The starting design was a 66-residue helical minibinder set against an OB fold protein.

Target: MSSQFARQSTVKDVNDTDQRIQITGYVKNIIGDESFMLDDNTGEIKVSIKSVDFEFHENDLINVIGEIVKQGNDVTLSAEIIQDMNKLNFEYYLKLYELRKKY

Starting binder: MTKKEILKRLKKRVPKKFFKEIKKQAKKYSKRRLLIIYNLFPPEVDSEVKKEFLKLFKKAFFGNNQ

Predicted complex (target, then binder):
Amino acid sequence: MSSQFARQSTVKDVNDTDQRIQITGYVKNIIGDESFMLDDNTGEIKVSIKSVDFEFHENDLINVIGEIVKQGNDVTLSAEIIQDMNKLNFEYYLKLYELRKKY
Amino acid sequence: MTKKEILKRLKKRVPKKFFKEIKKQAKKYSKRRLLIIYNLFPPEVDSEVKKEFLKLFKKAFFGNNQ
Repeated sequence: MSSQFARQSTVKDVNDTDQRIQITGYVKNIIGDESFMLDDNTGEIKVSIKSVDFEFHENDLINVIGEIVKQGNDVTLSAEIIQDMNKLNFEYYLKLYELRKKY
Repeated sequence: MTKKEILKRLKKRVPKKFFKEIKKQAKKYSKRRLLIIYNLFPPEVDSEVKKEFLKLFKKAFFGNNQ
């Protein structure tokens, strides 16, 4: 039975074989109703919001679940689900993520 | 996967005391938030590593009201 869960990742850890992932980070540089840059302190990744209702603002902390789409040299995360994470302590989340990676 | 299934699998990964705490909070959590928790918690690690995970997990998800 195949899994439908998106792997929890960071921008730095996205690899060429990833198809469906989730990344927690800050909203930056919103461009209209089309996209924003997700900044998780390991890097920035463009997130397409064309398929979702986007109700977040600059510097909101969110988790984005979606599909990795490659267009030439550009990598875009096509958002399917966006979750509010503003109550998360992001510094401890990143420490937890890095510890999880080792094991 | 359902919320019940996520909780069942998580029960196998965490100490009994910590699972009781997660289960209480899970009544208020969405399925998707439980999936984030599940994906971050390792399947098997020794007890010292597990203590460090629980400490960081509590600080990230439960113990910080900033």

The binder's fourth helix lay along the target's final helix, with F53, L56 and F57 gathered around target L96, and A60 hydrogen-bonded, backbone to backbone, with target N89. Its third helix reached the target's strands at N63, I81 and Q83, while binder M1 and L35 rested on F5, near the start of the target chain.

All structures and binding effects described here come from computation rather than experiment. Each trial edited the template, meaning the best design so far, and every edit names a binder residue.

## Trial 1: N64L

N64, in the binder's tail, had no lasting contact with the target. With leucine there, the design scored about level with the template and was not kept. The new side chain found no steady partner either.

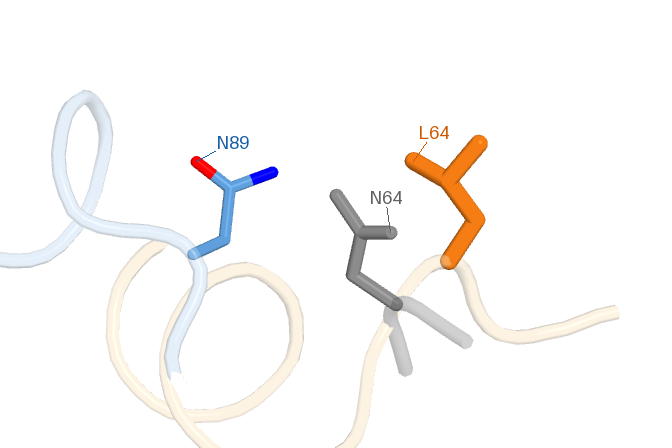
N64L near target N89, with the old side chain in gray, the new one in orange and target residues in blue. In every panel, a dashed line is a polar contact in that particular model; the text counts only contacts that most of the models share.

## Trial 2: I36D, A60Y, F61I

I36 lay against target N63 and M85, A60 bonded to N89 while touching Y92 and Y93, and F61 rested on L88. The triple edit scored below the template and could not be placed reliably on the target. A buried charge at 36 or crowding at 60 may be responsible, but the edits cannot be separated.

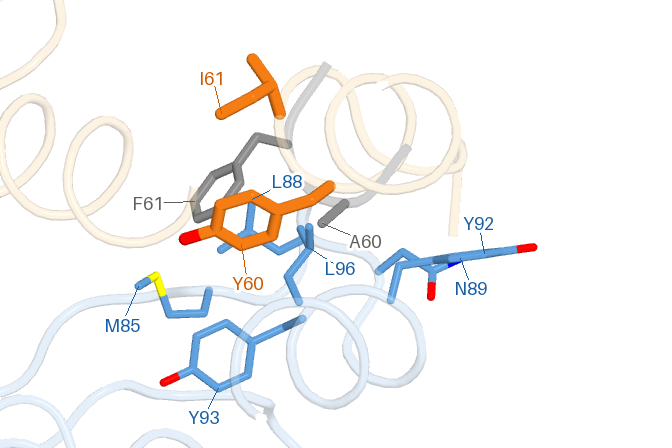
A60Y and F61I with target M85, L88, N89, Y92, Y93 and L96.

## Trial 3: M1V, P42D

Both edits fell in loops, where M1 touched target F5 and P42 leaned on target R100. Together they were predicted to destabilize the complex, and no dependable binding arrangement emerged. Aspartate can pair with arginine, but losing proline's rigidity or methionine's reach may have mattered more.

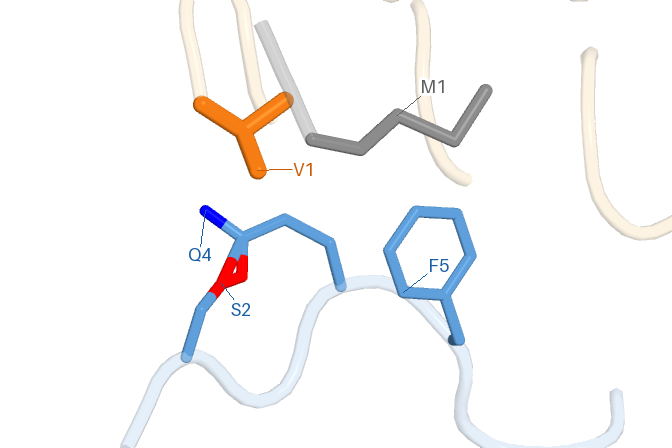
M1V with target S2, Q4 and F5.

## Trial 4: R33V, V45I, F61D

R33 grazed target Q83, D84 and M85, V45 sat on Y103, and F61 on L88. The variant scored about the same as the template, which stayed. V33 still brushed Q83 and I45 held Y103, while D61 only skimmed K87 and L88. Binder L40 and A60 lost some packing, but F62 now met target L88 and Y93, perhaps covering for the missing ring.

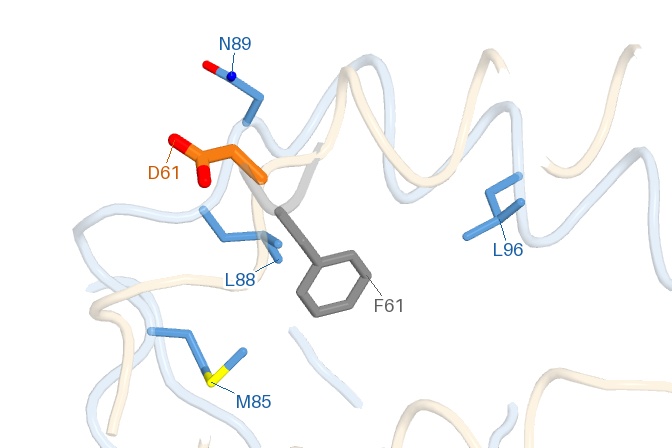
F61D with target M85, L88, N89 and L96.

## Trial 5: N39R

N39, on the third helix, lightly touched target A6, Q8, Q22 and R100. Arginine left predicted stability essentially unchanged and was not adopted. Its backbone hydrogen-bonded to target R100, but binder M1 came off target F5, so gain and loss may have cancelled.

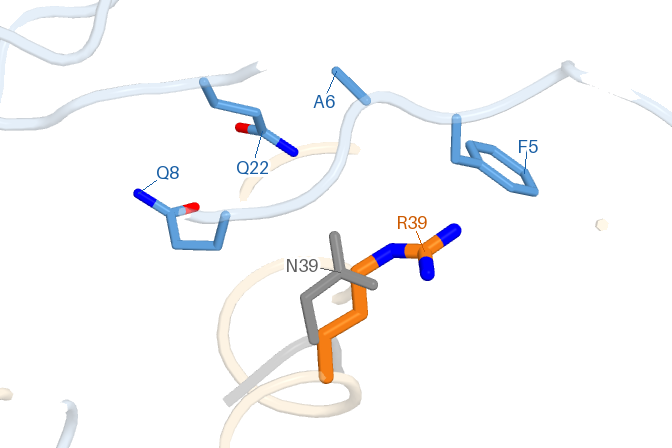
N39R with target F5, A6, Q8 and Q22.

## Trial 6: R33T, L35A

Two third-helix side chains were shortened: R33, at the fringe of target Q83, D84 and M85, and L35, which pressed on target F5. The pair scored far above the template and replaced it.

T33 formed a hydrogen bond to target Q83, A35 only grazed Q4 and F5, and binder I36 loosened from target M85. A short polar side chain may suit that strand better than a long, flexible arginine, and alanine may leave room for the target's first loop. Neither edit was tested alone.

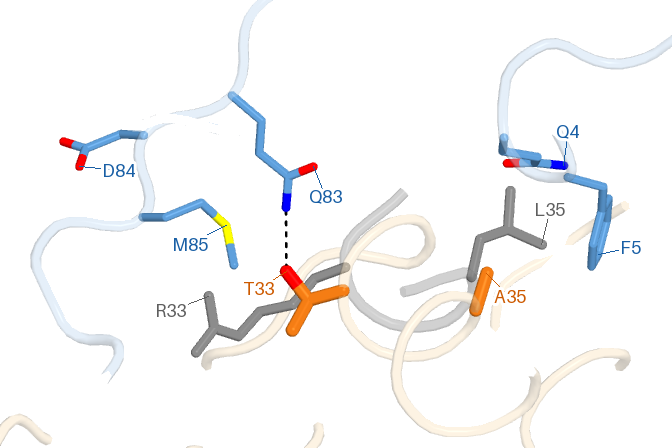
R33T and L35A with target Q4, F5, Q83, D84 and M85.

## Trial 7: R32L, I36M, N65D

In the new template, R32 lay on target I81 and N65 on target K87, while I36 made only glancing contacts, including target N63 and M85. The edits were predicted to stabilize the complex, and all three were carried forward.

L32 settled against target Q4 and Q83, and M36 against N63 and M85, while D65 had no steady partner. Methionine's longer, flexible side chain plausibly filled a gap that isoleucine left, though the credit belongs to the set.

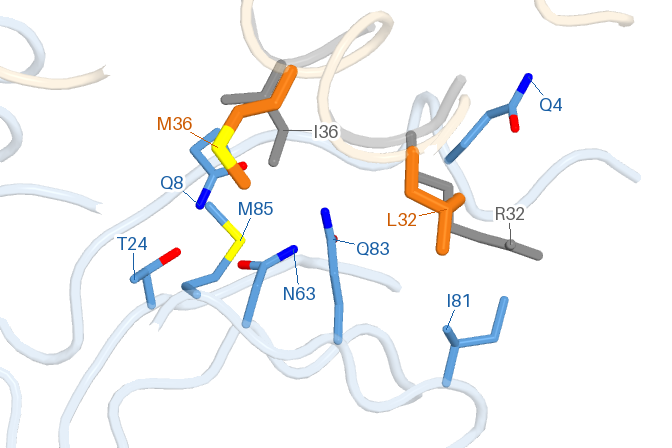
I36M and R32L with target Q4, N63, I81, Q83, M85 and their neighbors.

## Trial 8: I6Q

I6, in the first helix, scarcely reached target Q4. Glutamine there scored far below the template, and the binder's placement became uncertain. So faint a contact hardly explains this; the isoleucine may instead help hold the binder's own helices together.

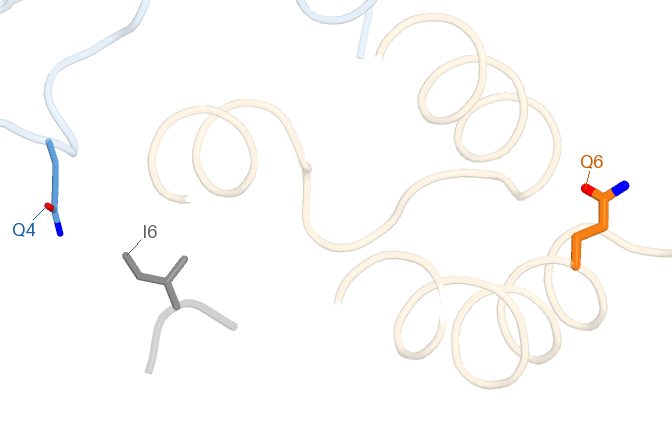
I6Q near target Q4, with the variant laid onto the earlier design's pose.

## Trial 9: N64L

The tail edit from trial 1 returned, with N64 still lacking a regular partner. This time it scored above the template and was kept. L64 nestled against target M85 and K87, binder D65 formed a salt bridge with K87, and binder Q66 met target D84. The aspartate acquired in trial 7 may have helped leucine anchor the tail, which would explain why the same edit fared differently.

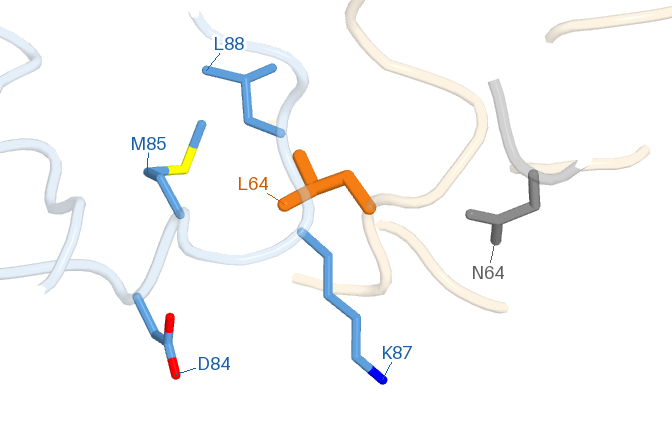
N64L with target D84, M85, K87 and L88, the old binder laid onto the new pose.

## Trial 10: F57T

F57 was one of the fourth-helix residues pressed against target L96. Threonine was predicted to stabilize the complex and joined the template. T57 hardly reached L96, and binder F61, L64 and D65 each lost some packing, while binder L40 gained target R100. The contacts do not readily explain the gain, though removing a bulky ring may have let the helices settle.

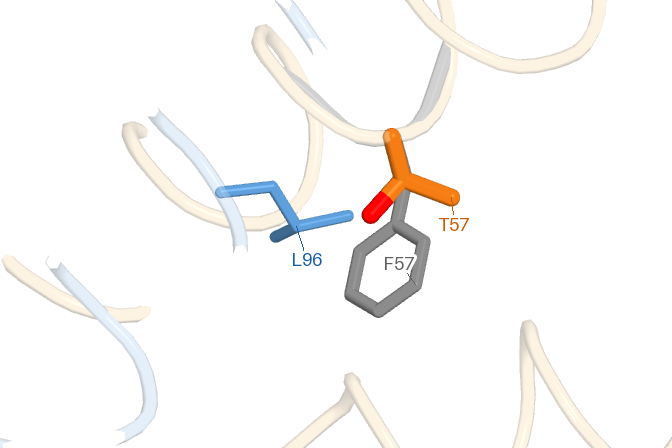
F57T with target L96.

## Trial 11: F41T

F41, in the loop after the third helix, only brushed target R100. This swap to threonine scored below the template. T41 brushed R100 too, but binder L56 lost its hold on target L99, suggesting that the ring helped position the fourth helix from within the binder.

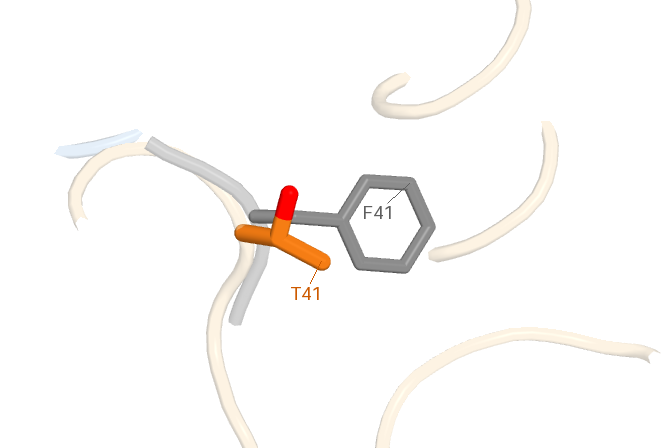
F41T, with no target residue close enough to be drawn.

## Trial 12: V49T

V49, on the fourth helix, sat against target Y103. Threonine made no appreciable difference to predicted stability, and the template stood. T49 kept the contact, probably because threonine has nearly the same branched shape as valine.

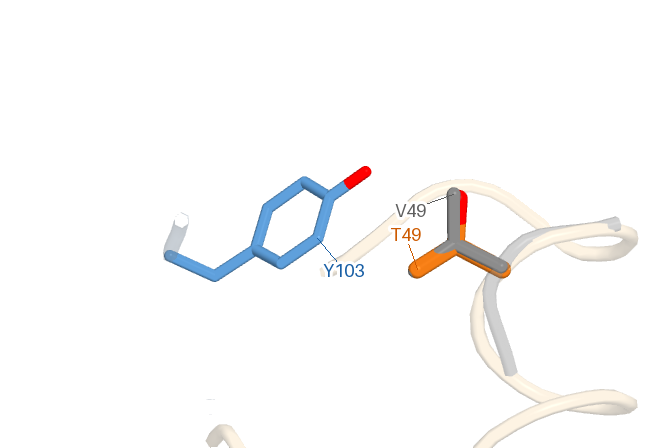
V49T with target Y103.

## Trial 13: A35S, M36S, F53W

A35 now touched target Q4, M36 covered target N63 and M85, and F53 spanned L96, L99, R100 and Y103. The combination was predicted to destabilize the complex greatly.

Both serines gave up their predecessors' packing, and W53 kept only L96 and L99. Binder M1 shifted from target F5 to Q4, and binder L40 picked up target Q8 and Y97. Serine is probably too small and polar to replace methionine, and tryptophan may fit poorly, but no single cause was isolated.

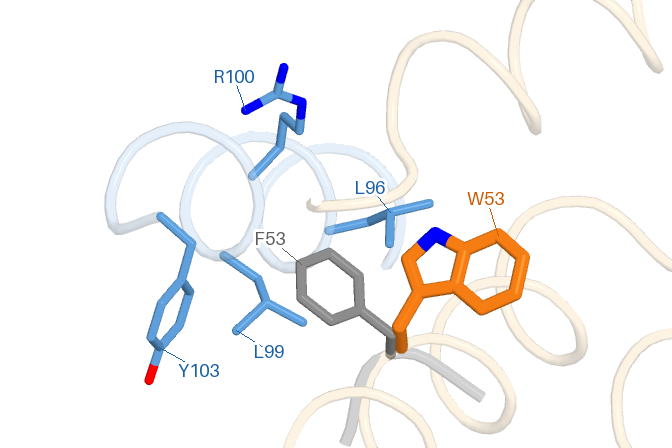
F53W with target L96, L99, R100 and Y103.

## Trial 14: N39Q

By now N39 hydrogen-bonded to the backbone of target Q4 and, through its own backbone, to R100. Glutamine scored on a par with the template and was not retained. It kept the R100 bond, reached the backbone of target A6 and Q8 in place of Q4, and lay against R7 and Q8. Binder L32 and L40 also gained packing, so extra contacts need not mean better predicted binding.

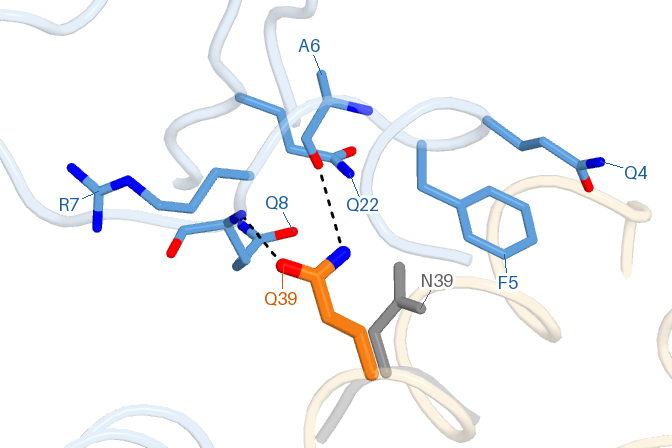
N39Q with target Q4, F5, A6, R7, Q8 and Q22.

## Trial 15: N39Q, V49T

This trial paired the edits to N39, bonded to target Q4 and R100, and V49, resting on Y103. Predicted stability hardly moved, and the template remained. Q39 again bonded to target A6, Q8 and R100, and T49 stayed on Y103. The two conservative swaps seemed no more useful together than apart.

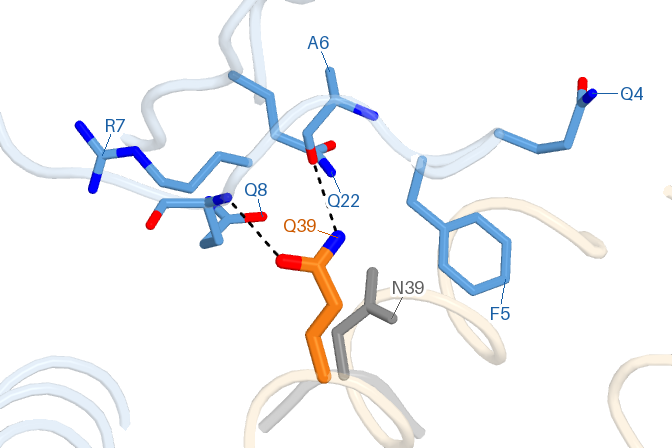
N39Q in the double edit, with target Q4, F5, A6, R7, Q8 and Q22.

## Trial 16: F61V

F61, at the end of the fourth helix, lay on target L88. Valine was predicted to destabilize the complex. It only just reached L88, and although binder L64 moved onto target M85 and L88, binder L40 lost target R100. This patch seems to favor a large side chain. Aspartate was tolerated here in trial 4, but alongside other edits and with F62 supplying a ring.

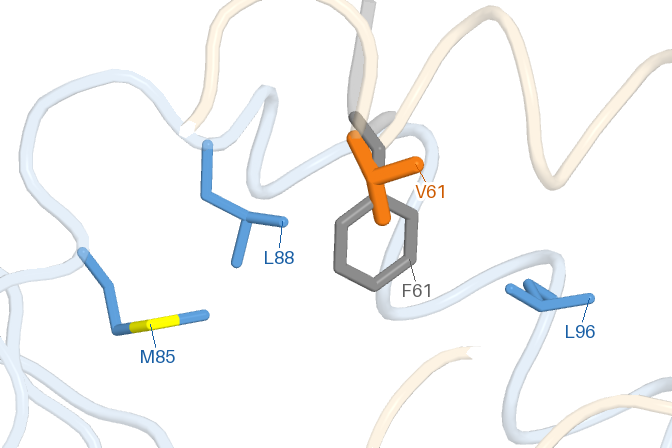
F61V with target M85, L88 and L96.

## Trial 17: R9V

R9, on the first helix, made glancing contact with target F5. The valine variant scored far below the template. V9 had no steady target contact, while binder L40 and F61 gained packing, so the interface offers little explanation. Valine's branched side chain is less suited to helices and may have unsettled this one.

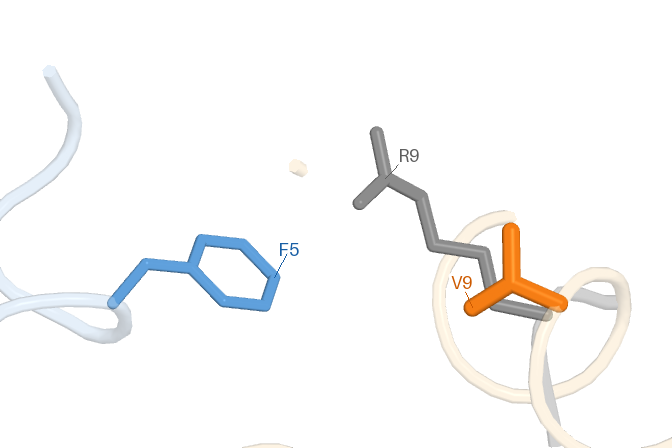
R9V with target F5.

## Trial 18: R9K

The same arginine, at the edge of target F5, became lysine. The design roughly matched the template in predicted stability and did not replace it. K9 lacked steady contact just as V9 had, which suggests that length, positive charge or helix preference matters more here than touching F5.

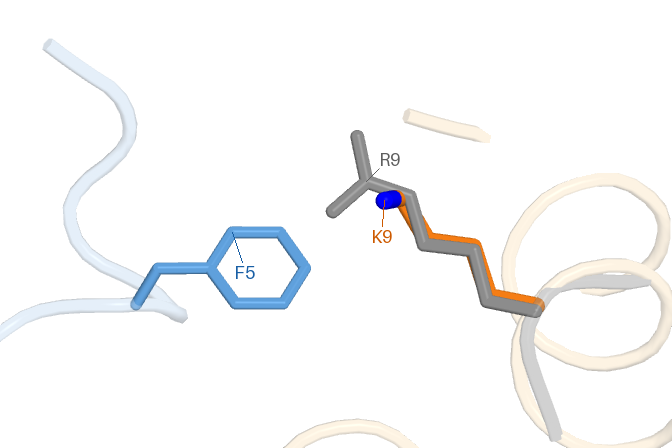
R9K with target F5.

## Trial 19: M1L, P42S, F53L

M1 rested on target F5, P42 on R100, and F53 across L96, L99, R100 and Y103. Changing all three was predicted to destabilize the complex severely. L1 held F5, but S42 merely skimmed R100 and L53 kept only L99. Despite some gains elsewhere, binder L40 and V45 lost target Y93 and Y103, respectively. The missing ring is a likely contributor, though losing proline may also have hurt.

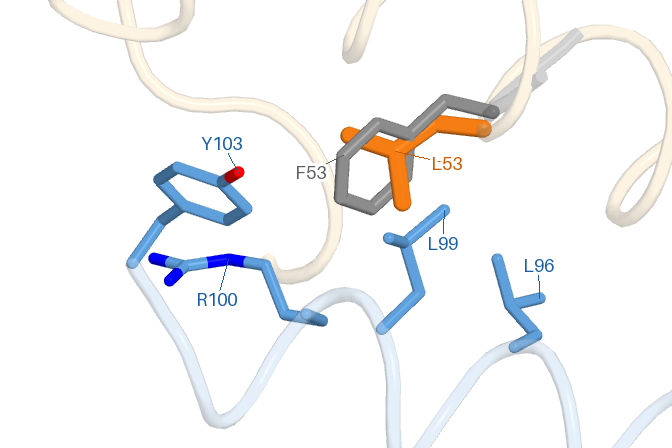
F53L with target L96, L99, R100 and Y103.

## The final design

The best design was the template made in trial 10. It carried R32L, R33T, L35A, I36M, F57T, N64L and N65D, and scored far above the start, with a confidently predicted interface.

Final binder: MTKKEILKRLKKRVPKKFFKEIKKQAKKYSKLTLAMIYNLFPPEVDSEVKKEFLKLTKKAFFGLDQ

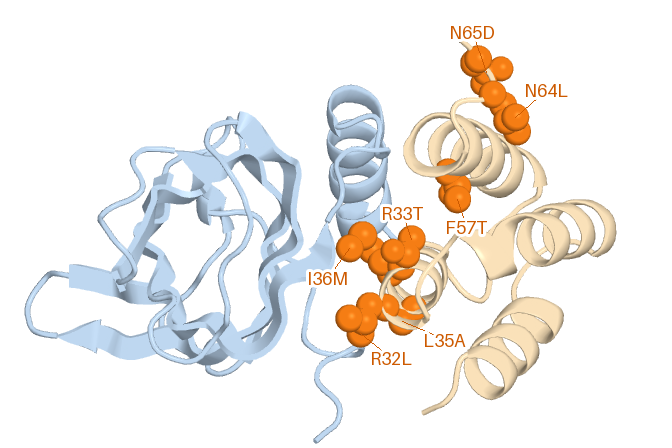
The final complex, with the target in pale blue, the binder in pale orange and side chains that differ from the start as orange spheres.

## What this target wants

Along the target's final helix, the predictions favor a mostly nonpolar binder face: L40, F53 and L56 around target L96, P42 against R100, and compact branched side chains at 45 and 49 against Y103. Nearby, they favor keeping the small A60, whose backbone pairs with target N89, and an aromatic ring on L88. Bulk is not always preferred, since threonine scored above phenylalanine at 57.

Toward the target's strands and first loop, the favored combination is leucine at 32, a short hydrogen-bonding residue at 33 for target Q83, alanine at 35, methionine at 36 and an amide at 39. In the tail, it is L64 beside an acidic residue at 65, near target K87.

The predictions argue against shrinking F41, placing valine at 61 and, less certainly because the edits came in groups, replacing F53 or P42 or putting a short polar residue at 36. They also favor a nonpolar residue at 6 and a long, basic one at 9, positions that hardly meet the target but may support the binder's fold.